# Designing a minibinder against a DUF1499 protein

How does a small protein grip a surface made largely of loops, where greasy side chains lie beside polar backbone and charged groups? Covering the greasy parts releases water, but polar groups buried along the way need new partners. This is the problem posed by our target, a DUF1499 domain-containing protein from Desulfobulbaceae.

Target sequence: MLKNGRTPDAVGLRQGRLSPLPPTPNAVSSQTEDEQRHVAPLAFTGDRQETHQALRQAITGYPGKVKIVTDTPAYIHCVFSSATFGFRDDVEFLLDDTSHVVHFRSASRLGYSDLGVNRRRYAALAALYRRPPRQ

Starting binder, 66 residues: MIDLDNLTPEQLDVLGLLPNRVRYFRRIVDNLYDPDVSPEDVLRMIDDFIFESARYYETFRSVFFQ

This is the structural model for those sequences.
Amino acid sequence: MLKNGRTPDAVGLRQGRLSPLPPTPNAVSSQTEDEQRHVAPLAFTGDRQETHQALRQAITGYPGKVKIVTDTPAYIHCVFSSATFGFRDDVEFLLDDTSHVVHFRSASRLGYSDLGVNRRRYAALAALYRRPPRQ
Amino acid sequence: MIDLDNLTPEQLDVLGLLPNRVRYFRRIVDNLYDPDVSPEDVLRMIDDFIFESARYYETFRSVFFQ
């Protein structure tokens, strides 16, 4: 089975944490020690349930093809497919009730450089997440 | 020269994406003749096509070139 069509083994939680990033410059995470690929986690928008709903709304409001693969109160895994070639990127959100932040991991299944796609998508998702639903 | 008899799984994956590029380009052409599709939307599709072609090239280089 080809890599672009398979969920990578790295997807999912390991001892309550998101997996480390691959060595290639095609991923970002809020839980990485690599400053070049680090992104700031998101603050909760309310309680966990309200935060989860805001994340779902940001995911569905983002322009592009997405499939939500796992959706639990504390964890979301979705796959974004690029429009032209169908590059698949795995995006994971971990809602940490202890620290009241949402941790993030976004990694491409295939290739070396994503030309910044994973970081730019996170910025766009974060903007949608922070936007009030009214007005 | 690419050795078609000894492709790695990643090399196969990269070659397997090429038909999606052709299908997307045909959609751009079809939309040029569709009166319900704005010129601005066609331009966005062209921009996406150009950007993803650059991403594809970088990916291709990483799995095929020395």
């Amino acid at each position: 089975m080809l890599k672009n069509g398979r969920t990578p083994d790295a997807v999912g939680l390991r001892q309550g944490r998101l997996s480390p990033l691959p060595p290639t410059p095609n991923a970002v995470s809020s839980q990485t020690e690599d400053e070049q690929r680090h992104v700031a986690p998101l603050a909760f928008t309310g309680d966990r349930q309200e935060t989860h709903q805001a994340l779902r709304q940001a995911i569905t409001g983002y322009p592009g093809k997405v499939k939500i693969v796992t959706d639990t109160p504390a964890y979301i895994h979705c796959v974004f497919s690029s429009a032209t070639f169908g590059f698949r990127d795995d995006v994971e959100f971990l809602l940490d009730d202890t620290s009241h932040v949402v941790h993030f991991r976004s990694a491409s299944r295939l290739g070396y450089s994503d030309l910044g796609v994973n970081r730019r998508r996170y910025a766009a998702l974060a903007a949608l997440y922070r936007r009030p639903p009214r007005q | 020269m690419i050795d078609l008899d000894n492709l790695t799984p990643e090399q196969l994956d990269v070659l397997g994406l090429l038909p999606n590029r052709v299908r997307y380009f045909r959609r751009i052409v079809d939309n040029l003749y569709d009166p319900d599709v704005s010129p601005e939307d066609v331009l966005r599709m062209i921009d996406d096509f150009i950007f993803e072609s650059a991403r594809y090239y970088e990916t291709f280089r990483s799995v095929f070139f020395q």

Two binder helices face the target. The first reaches its N-terminal residues, and both meet the stretch from Ser82 to Phe87 and the loop beginning at Leu110. All structures here are modelled, and all effects on binding are computed from those models, not measured. Each round edits the parent sequence, the best binder so far, and is compared with it.

## Round 1: D13I/S53L

Problem: Binder Asp13, in helix 1, hydrogen-bonds to the backbone of target Lys3 and Asn4, while Ser53, in helix 2, grazes target Phe85. What happens if both become hydrophobic?

Solution: The variant is predicted to bind worse and is dropped. No reliable pose emerges. Isoleucine cannot supply the aspartate's hydrogen bonds, a plausible cost, though Leu53 may contribute.

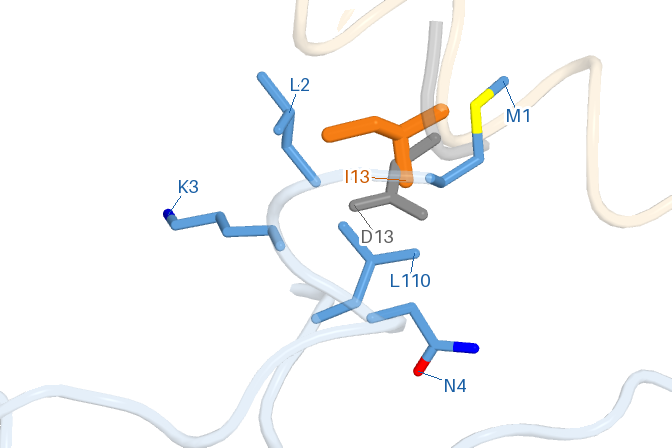
D13I near target Leu2, Lys3, Asn4 and Leu110, with the old side chain gray, the new one orange and the target's residues blue. In every panel, a dashed line is a polar contact in that particular model; the discussion ignores those that don't recur across predictions.

## Round 2: L17M

Problem: Binder Leu17, in helix 1, rests against target Phe85 and Phe87. How does unbranched methionine compare?

Solution: It is predicted to bind better, and L17M enters the parent sequence. Met17 keeps both rings and adds target Leu110, probably because its flexible chain reaches farther across the hydrophobic patch. Binder Pro9 and Asp13 also gain contacts with target Leu2.

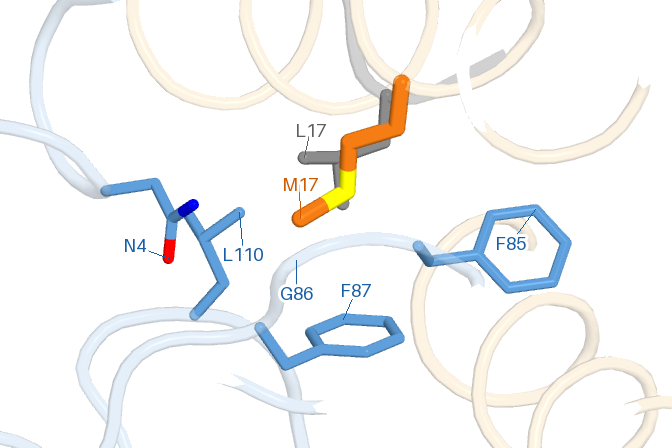
L17M beside target Phe85, Phe87 and Leu110.

## Round 3: E52Q

Problem: Binder Glu52, in helix 2, hydrogen-bonds to target Ser82 and the backbone of Ala83, Thr84 and Phe85. What does a neutral amide of similar size do here?

Solution: Predicted binding is far worse, with no trustworthy pose, so Glu52 stays. The loop probably offers hydrogen-bond donors that suit a carboxylate. Glutamine removes the charge and turns one accepting oxygen into a donating group.

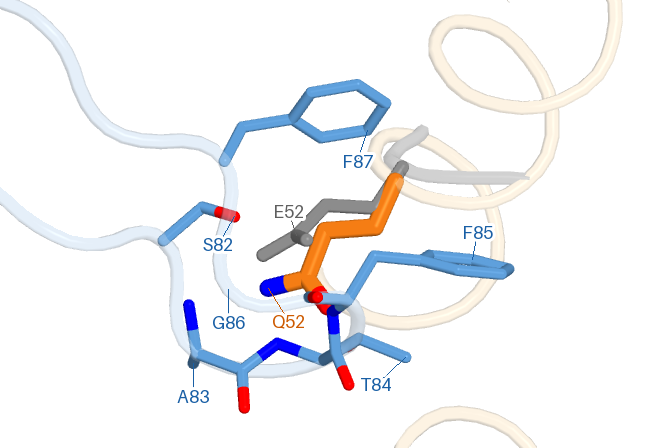
E52Q, laid onto the parent's pose, beside target Ser82 through Phe87.

## Round 4: T59Y

Problem: Binder Thr59, in helix 2, sits against target Phe87, Leu110 and Gly111. What follows from placing an aromatic ring there?

Solution: The edit is predicted to bind worse and is set aside. Tyr59 touches the same residues. Despite some gains elsewhere, binder Glu10 loses its salt bridge to target Lys3, and binder Pro9 leaves target Leu2. The ring may nudge helix 1 out of position.

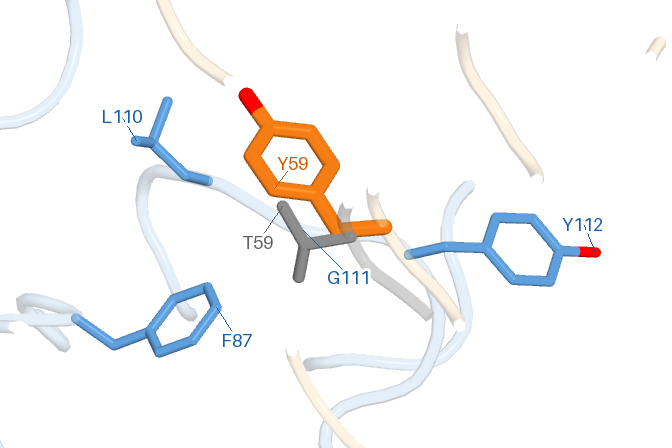
T59Y among target Phe87, Leu110, Gly111 and Tyr112.

## Round 5: R55Y/Y56L

Problem: In helix 2, binder Arg55 forms a salt bridge with target Asp89 and a hydrogen bond with Ser108. Binder Tyr56 lies against target Phe85 and Phe87. How do tyrosine and leucine fare in their places?

Solution: This pair is predicted to bind far worse, cannot be placed confidently, and is discarded. A charge pair and an aromatic ring are removed together, so this round cannot apportion the damage.

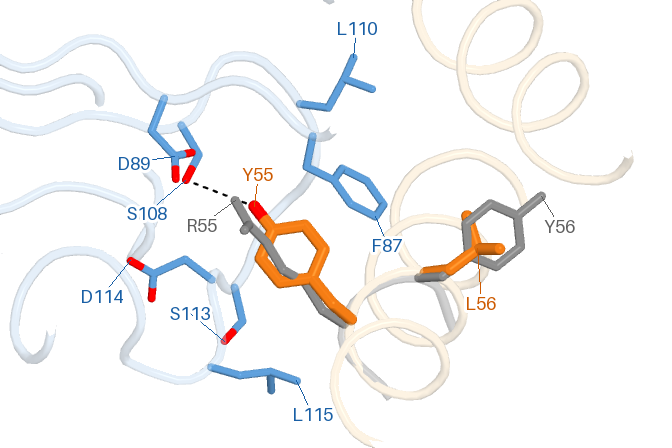
R55Y/Y56L near target Phe87, Asp89, Ser108 and Asp114.

## Round 6: P9I/L12P

Problem: Binder Pro9 and Leu12, early in helix 1, both touch target Leu2. What if position 9 becomes isoleucine and position 12 proline?

Solution: The prediction is for worse binding, and the parent sequence stands. Neither new residue holds a steady target contact. Proline suits the start of a helix but, lacking a backbone NH, may distort it farther in.

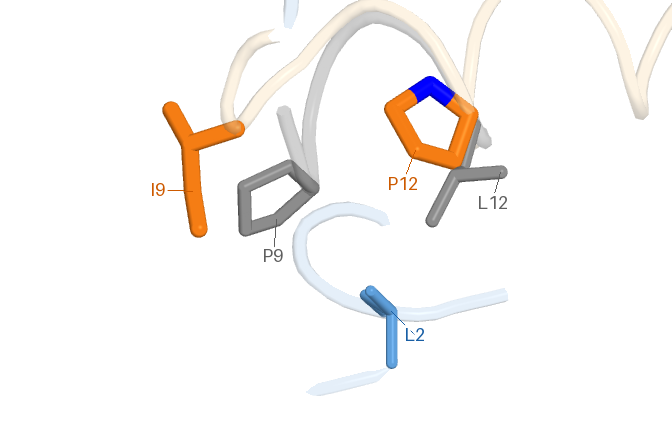
P9I/L12P near target Leu2.

## Round 7: Y24T/E52N

Problem: Binder Tyr24, in helix 1, covers target Ala83 and Thr84, while binder Glu52 hydrogen-bonds to the same loop. What do two smaller, neutral residues do?

Solution: They are predicted to bind far worse, without a dependable pose, and are not kept. Losing the carboxylate could suffice, as E52Q suggests, so the cost of Y24T remains unknown.

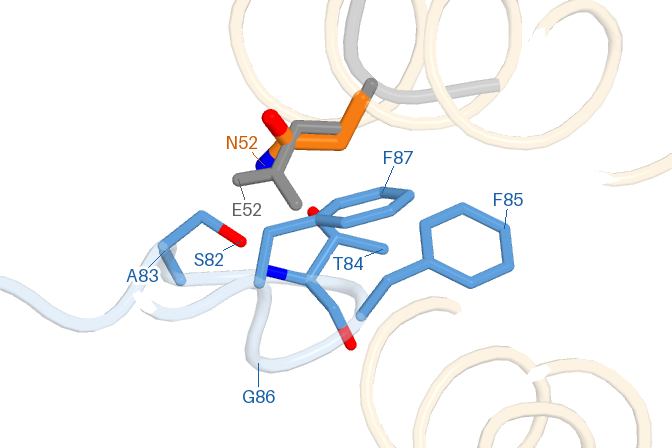
E52N, laid onto the parent's pose, beside target Ser82 through Phe87.

## Round 8: F51L

Problem: Binder Phe51, in helix 2, contacts target Leu115, Val117 and Arg120. How does the smaller leucine compare?

Solution: Predicted binding is about the same, and the parent sequence keeps Phe51. Leu51 makes no lasting target contact, which suggests that this patch contributes little. A visible contact need not be an important one.

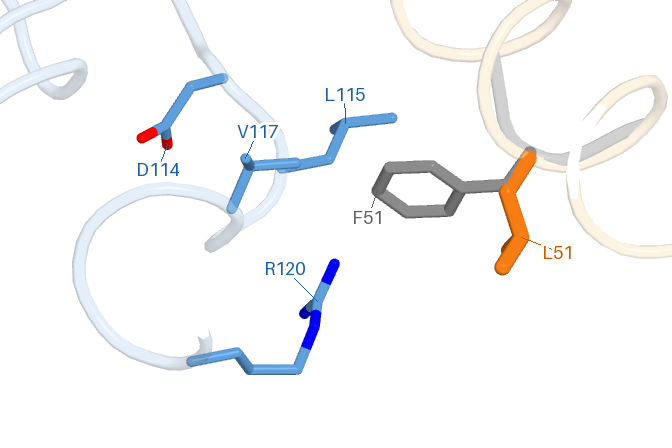
F51L near target Leu115, Val117 and Arg120.

## Round 9: Y56F/S62E

Problem: Binder Tyr56 meets target Phe85 and Phe87, and Ser62, late in helix 2, brushes target Gly111 and Tyr112. What comes of removing the tyrosine's hydroxyl and adding a charge at 62?

Solution: The result is predicted to bind far worse and is dropped. Phe56 keeps target Phe85 but loses Phe87, Glu62 leans on target Tyr112, and helix 1 loses contacts with target Leu2. The binder may sit differently, and either edit could be responsible.

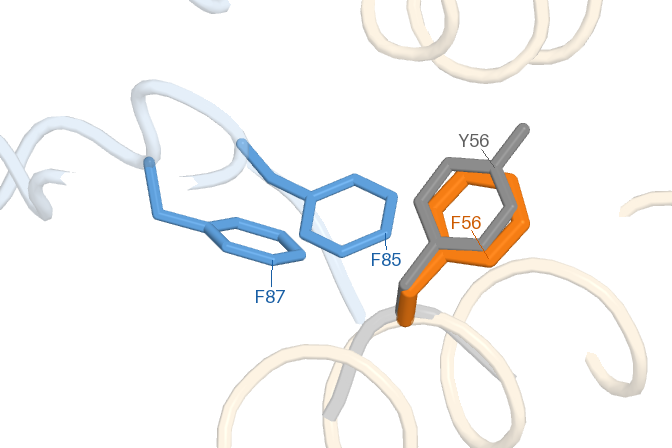
Y56F beside target Phe85 and Phe87.

## Round 10: R55Y

Problem: Binder Arg55 pairs with target Asp89, hydrogen-bonds to Ser108, and touches Phe87 and Asp114. What does tyrosine do on its own?

Solution: Alone, it is predicted to bind worse, so Arg55 remains. Tyr55 preserves those contacts except the salt bridge, the likely source of the loss. Round 5 fell further, implying that Y56L adds harm alongside this edit.

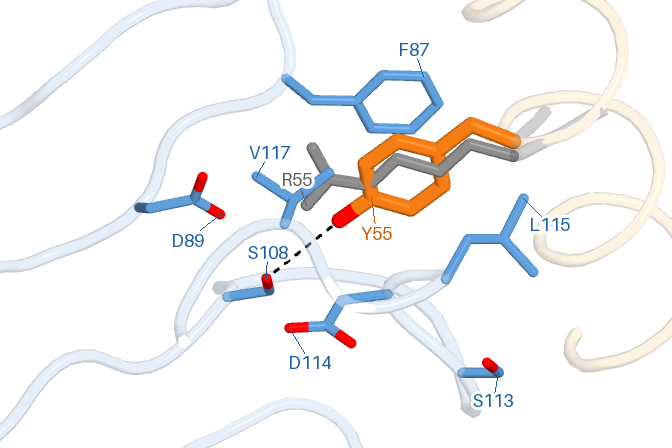
R55Y among target Phe87, Asp89, Ser108 and Asp114.

## Round 11: D13H/S62M

Problem: Binder Asp13 hydrogen-bonds to the backbone of target Leu2, Lys3 and Asn4, while Ser62 skims target Gly111 and Tyr112. How do histidine and methionine fare?

Solution: Far worse binding is predicted, no convincing pose appears, and both edits are discarded. Histidine probably cannot mimic a compact carboxylate against the backbone. That fits round 1, although neither round isolates position 13.

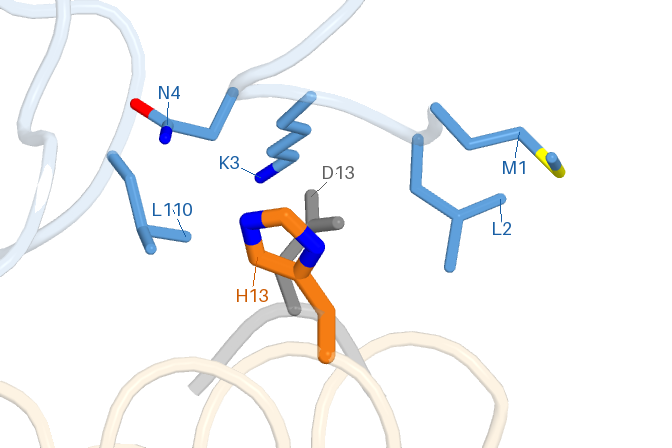
D13H near target Leu2, Lys3, Asn4 and Leu110.

## Round 12: M1N/E58V

Problem: Binder Met1, in the terminal loop, has no steady target contact. Glu58, in helix 2, lightly touches target Ser113 and Leu115. What happens with asparagine and valine, respectively?

Solution: The pair is predicted to bind better, and both edits join the parent sequence. Val58 settles against target Leu115, while Asn1 stays out of contact. A hydrophobic group may suit that leucine better than an acid does, but the edits' shares cannot be separated.

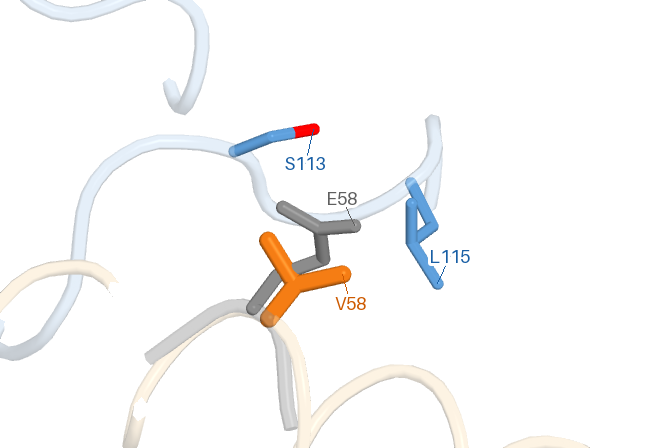
E58V beside target Ser113 and Leu115.

## Round 13: M17W/E52M

Problem: Binder Met17 touches target Asn4, Phe85, Phe87 and Leu110, and Glu52 hydrogen-bonds along target Ser82 to Phe85. What do tryptophan and methionine make of these sites?

Solution: This variant is predicted to bind far worse, has no reliable pose, and is abandoned. Met52 cannot replace the carboxylate's hydrogen bonds. Trp17 might also crowd its site, though that is not tested separately.

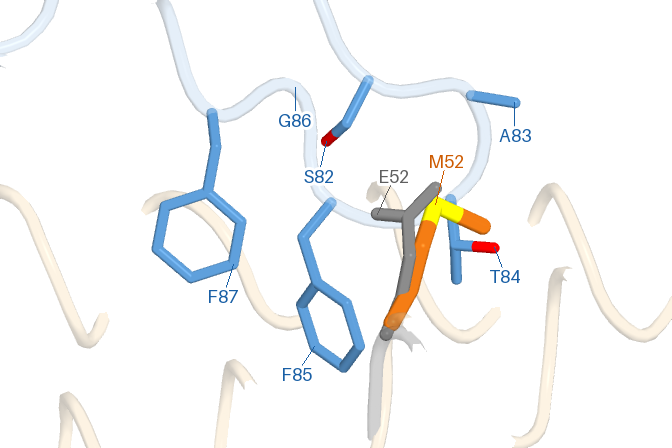
E52M, laid onto the parent's pose, beside target Ser82 through Phe87.

## Round 14: R21G/E52D

Problem: Binder Arg21, in helix 1, lies against target Phe85, and Glu52 hydrogen-bonds to target Ser82 and the loop backbone. What if the first loses its side chain and the second shortens by one carbon?

Solution: Together they are predicted to bind better, and both are carried forward. Asp52 hydrogen-bonds to target Ser82, Thr84 and the Phe85 backbone, and now touches Phe87. Gly21 only grazes the loop. The shorter acid may fit more snugly while keeping its charge, but removing arginine could also help.

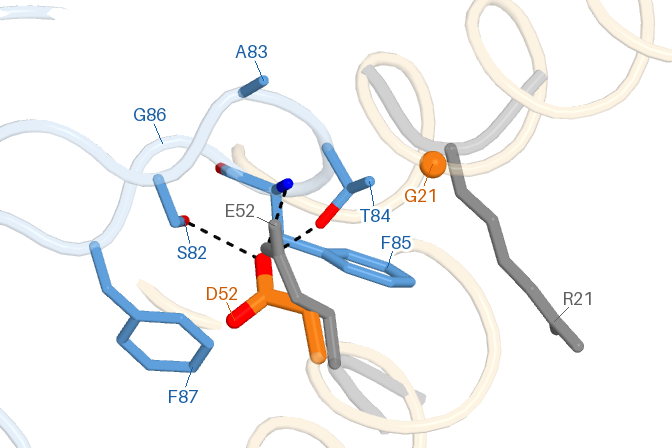
R21G/E52D beside target Ser82, Thr84, Phe85 and Phe87.

## Round 15: G21W

Problem: Binder Gly21 makes glancing contact with target Thr84 and Phe85. What does the largest side chain do here?

Solution: Predicted binding is essentially unchanged, so Gly21 stays. Trp21 lies against both residues, while binder Asp52 trades its hydrogen bond to target Thr84 for one to that residue's backbone. Position 21 appears tolerant of size.

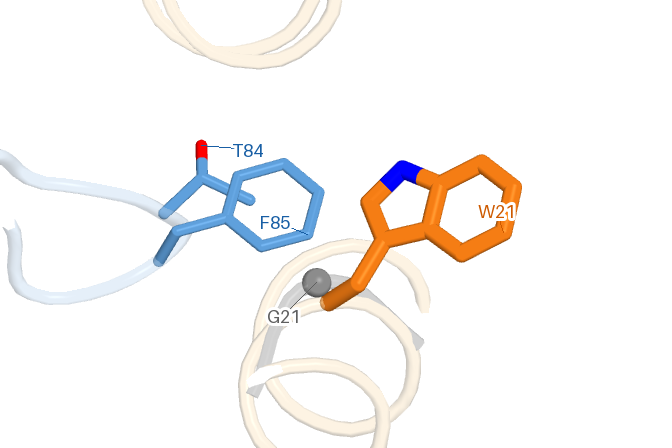
G21W beside target Thr84 and Phe85.

## Round 16: D52T/T59Y

Problem: Binder Asp52 hydrogen-bonds to target Ser82, Thr84 and Phe85, and Thr59 meets target Phe87, Leu110 and Gly111. How do threonine and tyrosine perform together?

Solution: They are predicted to bind far worse, yield no credible pose, and are rejected. T59Y was already unfavorable in an earlier parent sequence, and a hydroxyl at 52 probably compounds the problem by substituting poorly for a carboxylate.

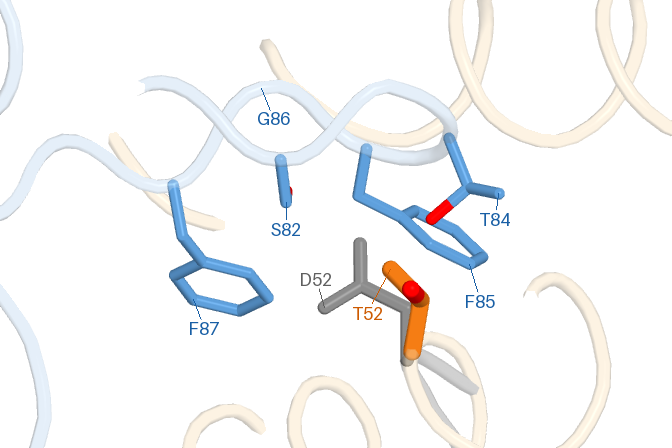
D52T, laid onto the parent's pose, near target Ser82, Thr84 and Phe85.

## Round 17: S62L

Problem: Binder Ser62 sits just within reach of target Gly111 and Tyr112. What does leucine do beside that ring?

Solution: The edit is predicted to bind worse, and serine remains. Leu62 rests on target Tyr112, and binder Arg55 gains contact with target Asp114, so the contacts do not explain the decline.

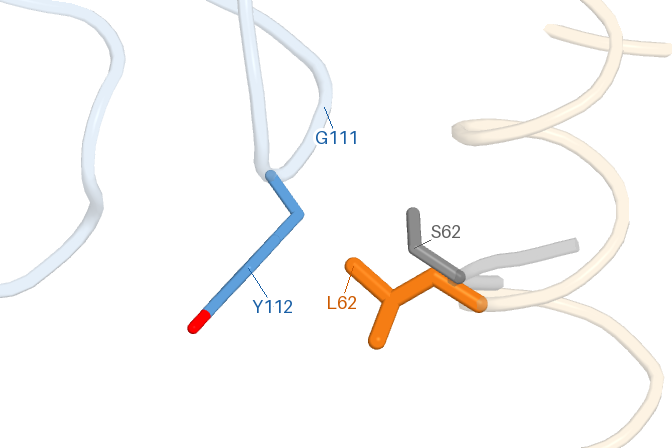
S62L beside target Gly111 and Tyr112.

## Round 18: L18A/D52K

Problem: Binder Leu18, in helix 1, brushes target Phe85, and Asp52 hydrogen-bonds to that loop. What follows from trimming one and reversing the other's charge?

Solution: Binding is predicted to be far worse, and neither edit is kept. The binder shifts, both new residues lack steady target contacts, and binder Glu10 leaves target Leu110. Lysine probably offers a donor where the loop needs an acceptor, though L18A may contribute.

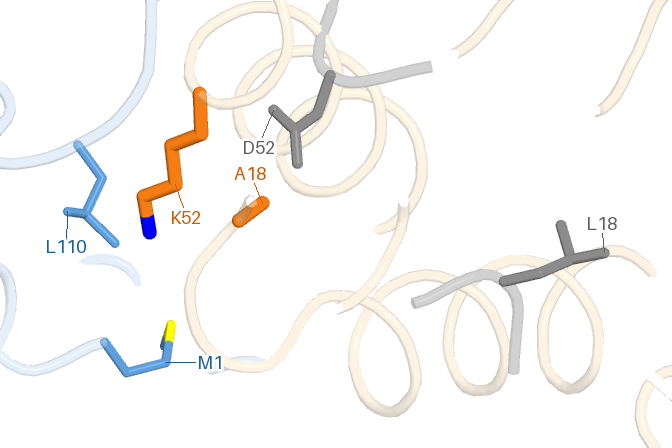
L18A/D52K, with the old binder laid onto the new pose and target Met1 and Leu110 drawn.

## Round 19: F49Y

Problem: Binder Phe49, in helix 2, contacts target Thr84 and Phe85. What does an added hydroxyl change?

Solution: The variant is predicted to bind about as well, and Phe49 is retained. Tyr49 keeps target Thr84 but loses Phe85. Its hydroxyl finds no target partner and seems to be merely tolerated.

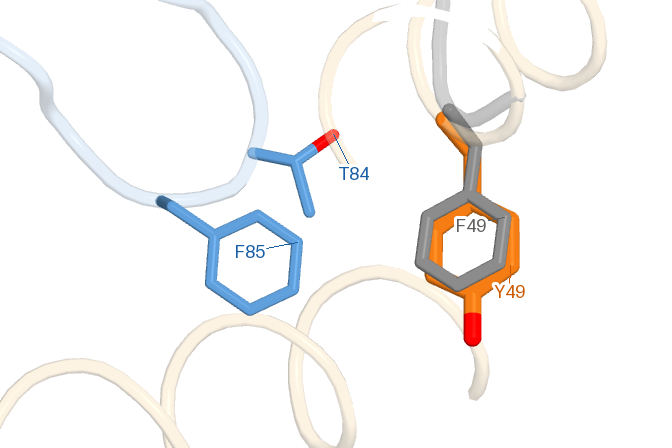
F49Y beside target Thr84 and Phe85.

## The final design

The best design comes from round 14 and carries M1N/L17M/R21G/E52D/E58V. It is predicted to bind far better than the starting binder, with a confidently modelled interface.

Final sequence: NIDLDNLTPEQLDVLGMLPNGVRYFRRIVDNLYDPDVSPEDVLRMIDDFIFDSARYYVTFRSVFFQ

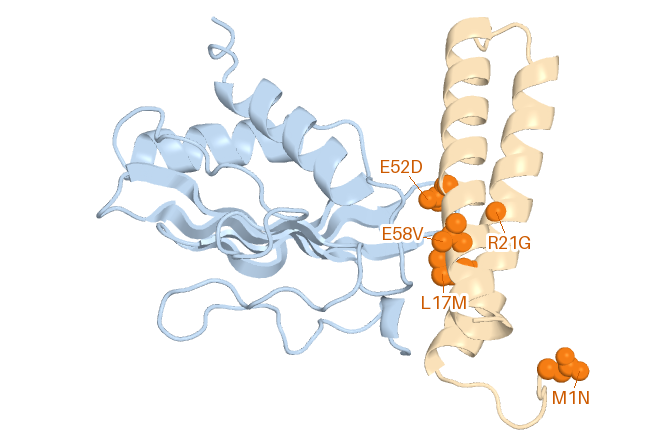
The final complex, with the target pale blue, the binder pale orange and the side chains that differ from the start as orange spheres.

## What does this target want?

Above all, the predictions favor a carboxylate at binder position 52, facing target Ser82 through Phe85. Every variant without one is predicted to bind far worse, although only E52Q tests this alone. They also favor binder Arg55 opposite target Asp89 and, on less direct evidence, binder Asp13 against the target's N-terminal backbone.

Around these polar anchors, the predictions favor flexible Met17 and aromatic Tyr56 on the binder, covering target Phe85 and Phe87, with compact Thr59 beside target Leu110. Binder Val58 may help, while positions 21, 49 and 51 tolerate the edits tried.

The predictions argue against removing the anchoring charges, placing a bulky ring at 59, enlarging Ser62 and, more tentatively, moving proline deeper into helix 1. They favor matching each polar group to a partner over simply adding contact.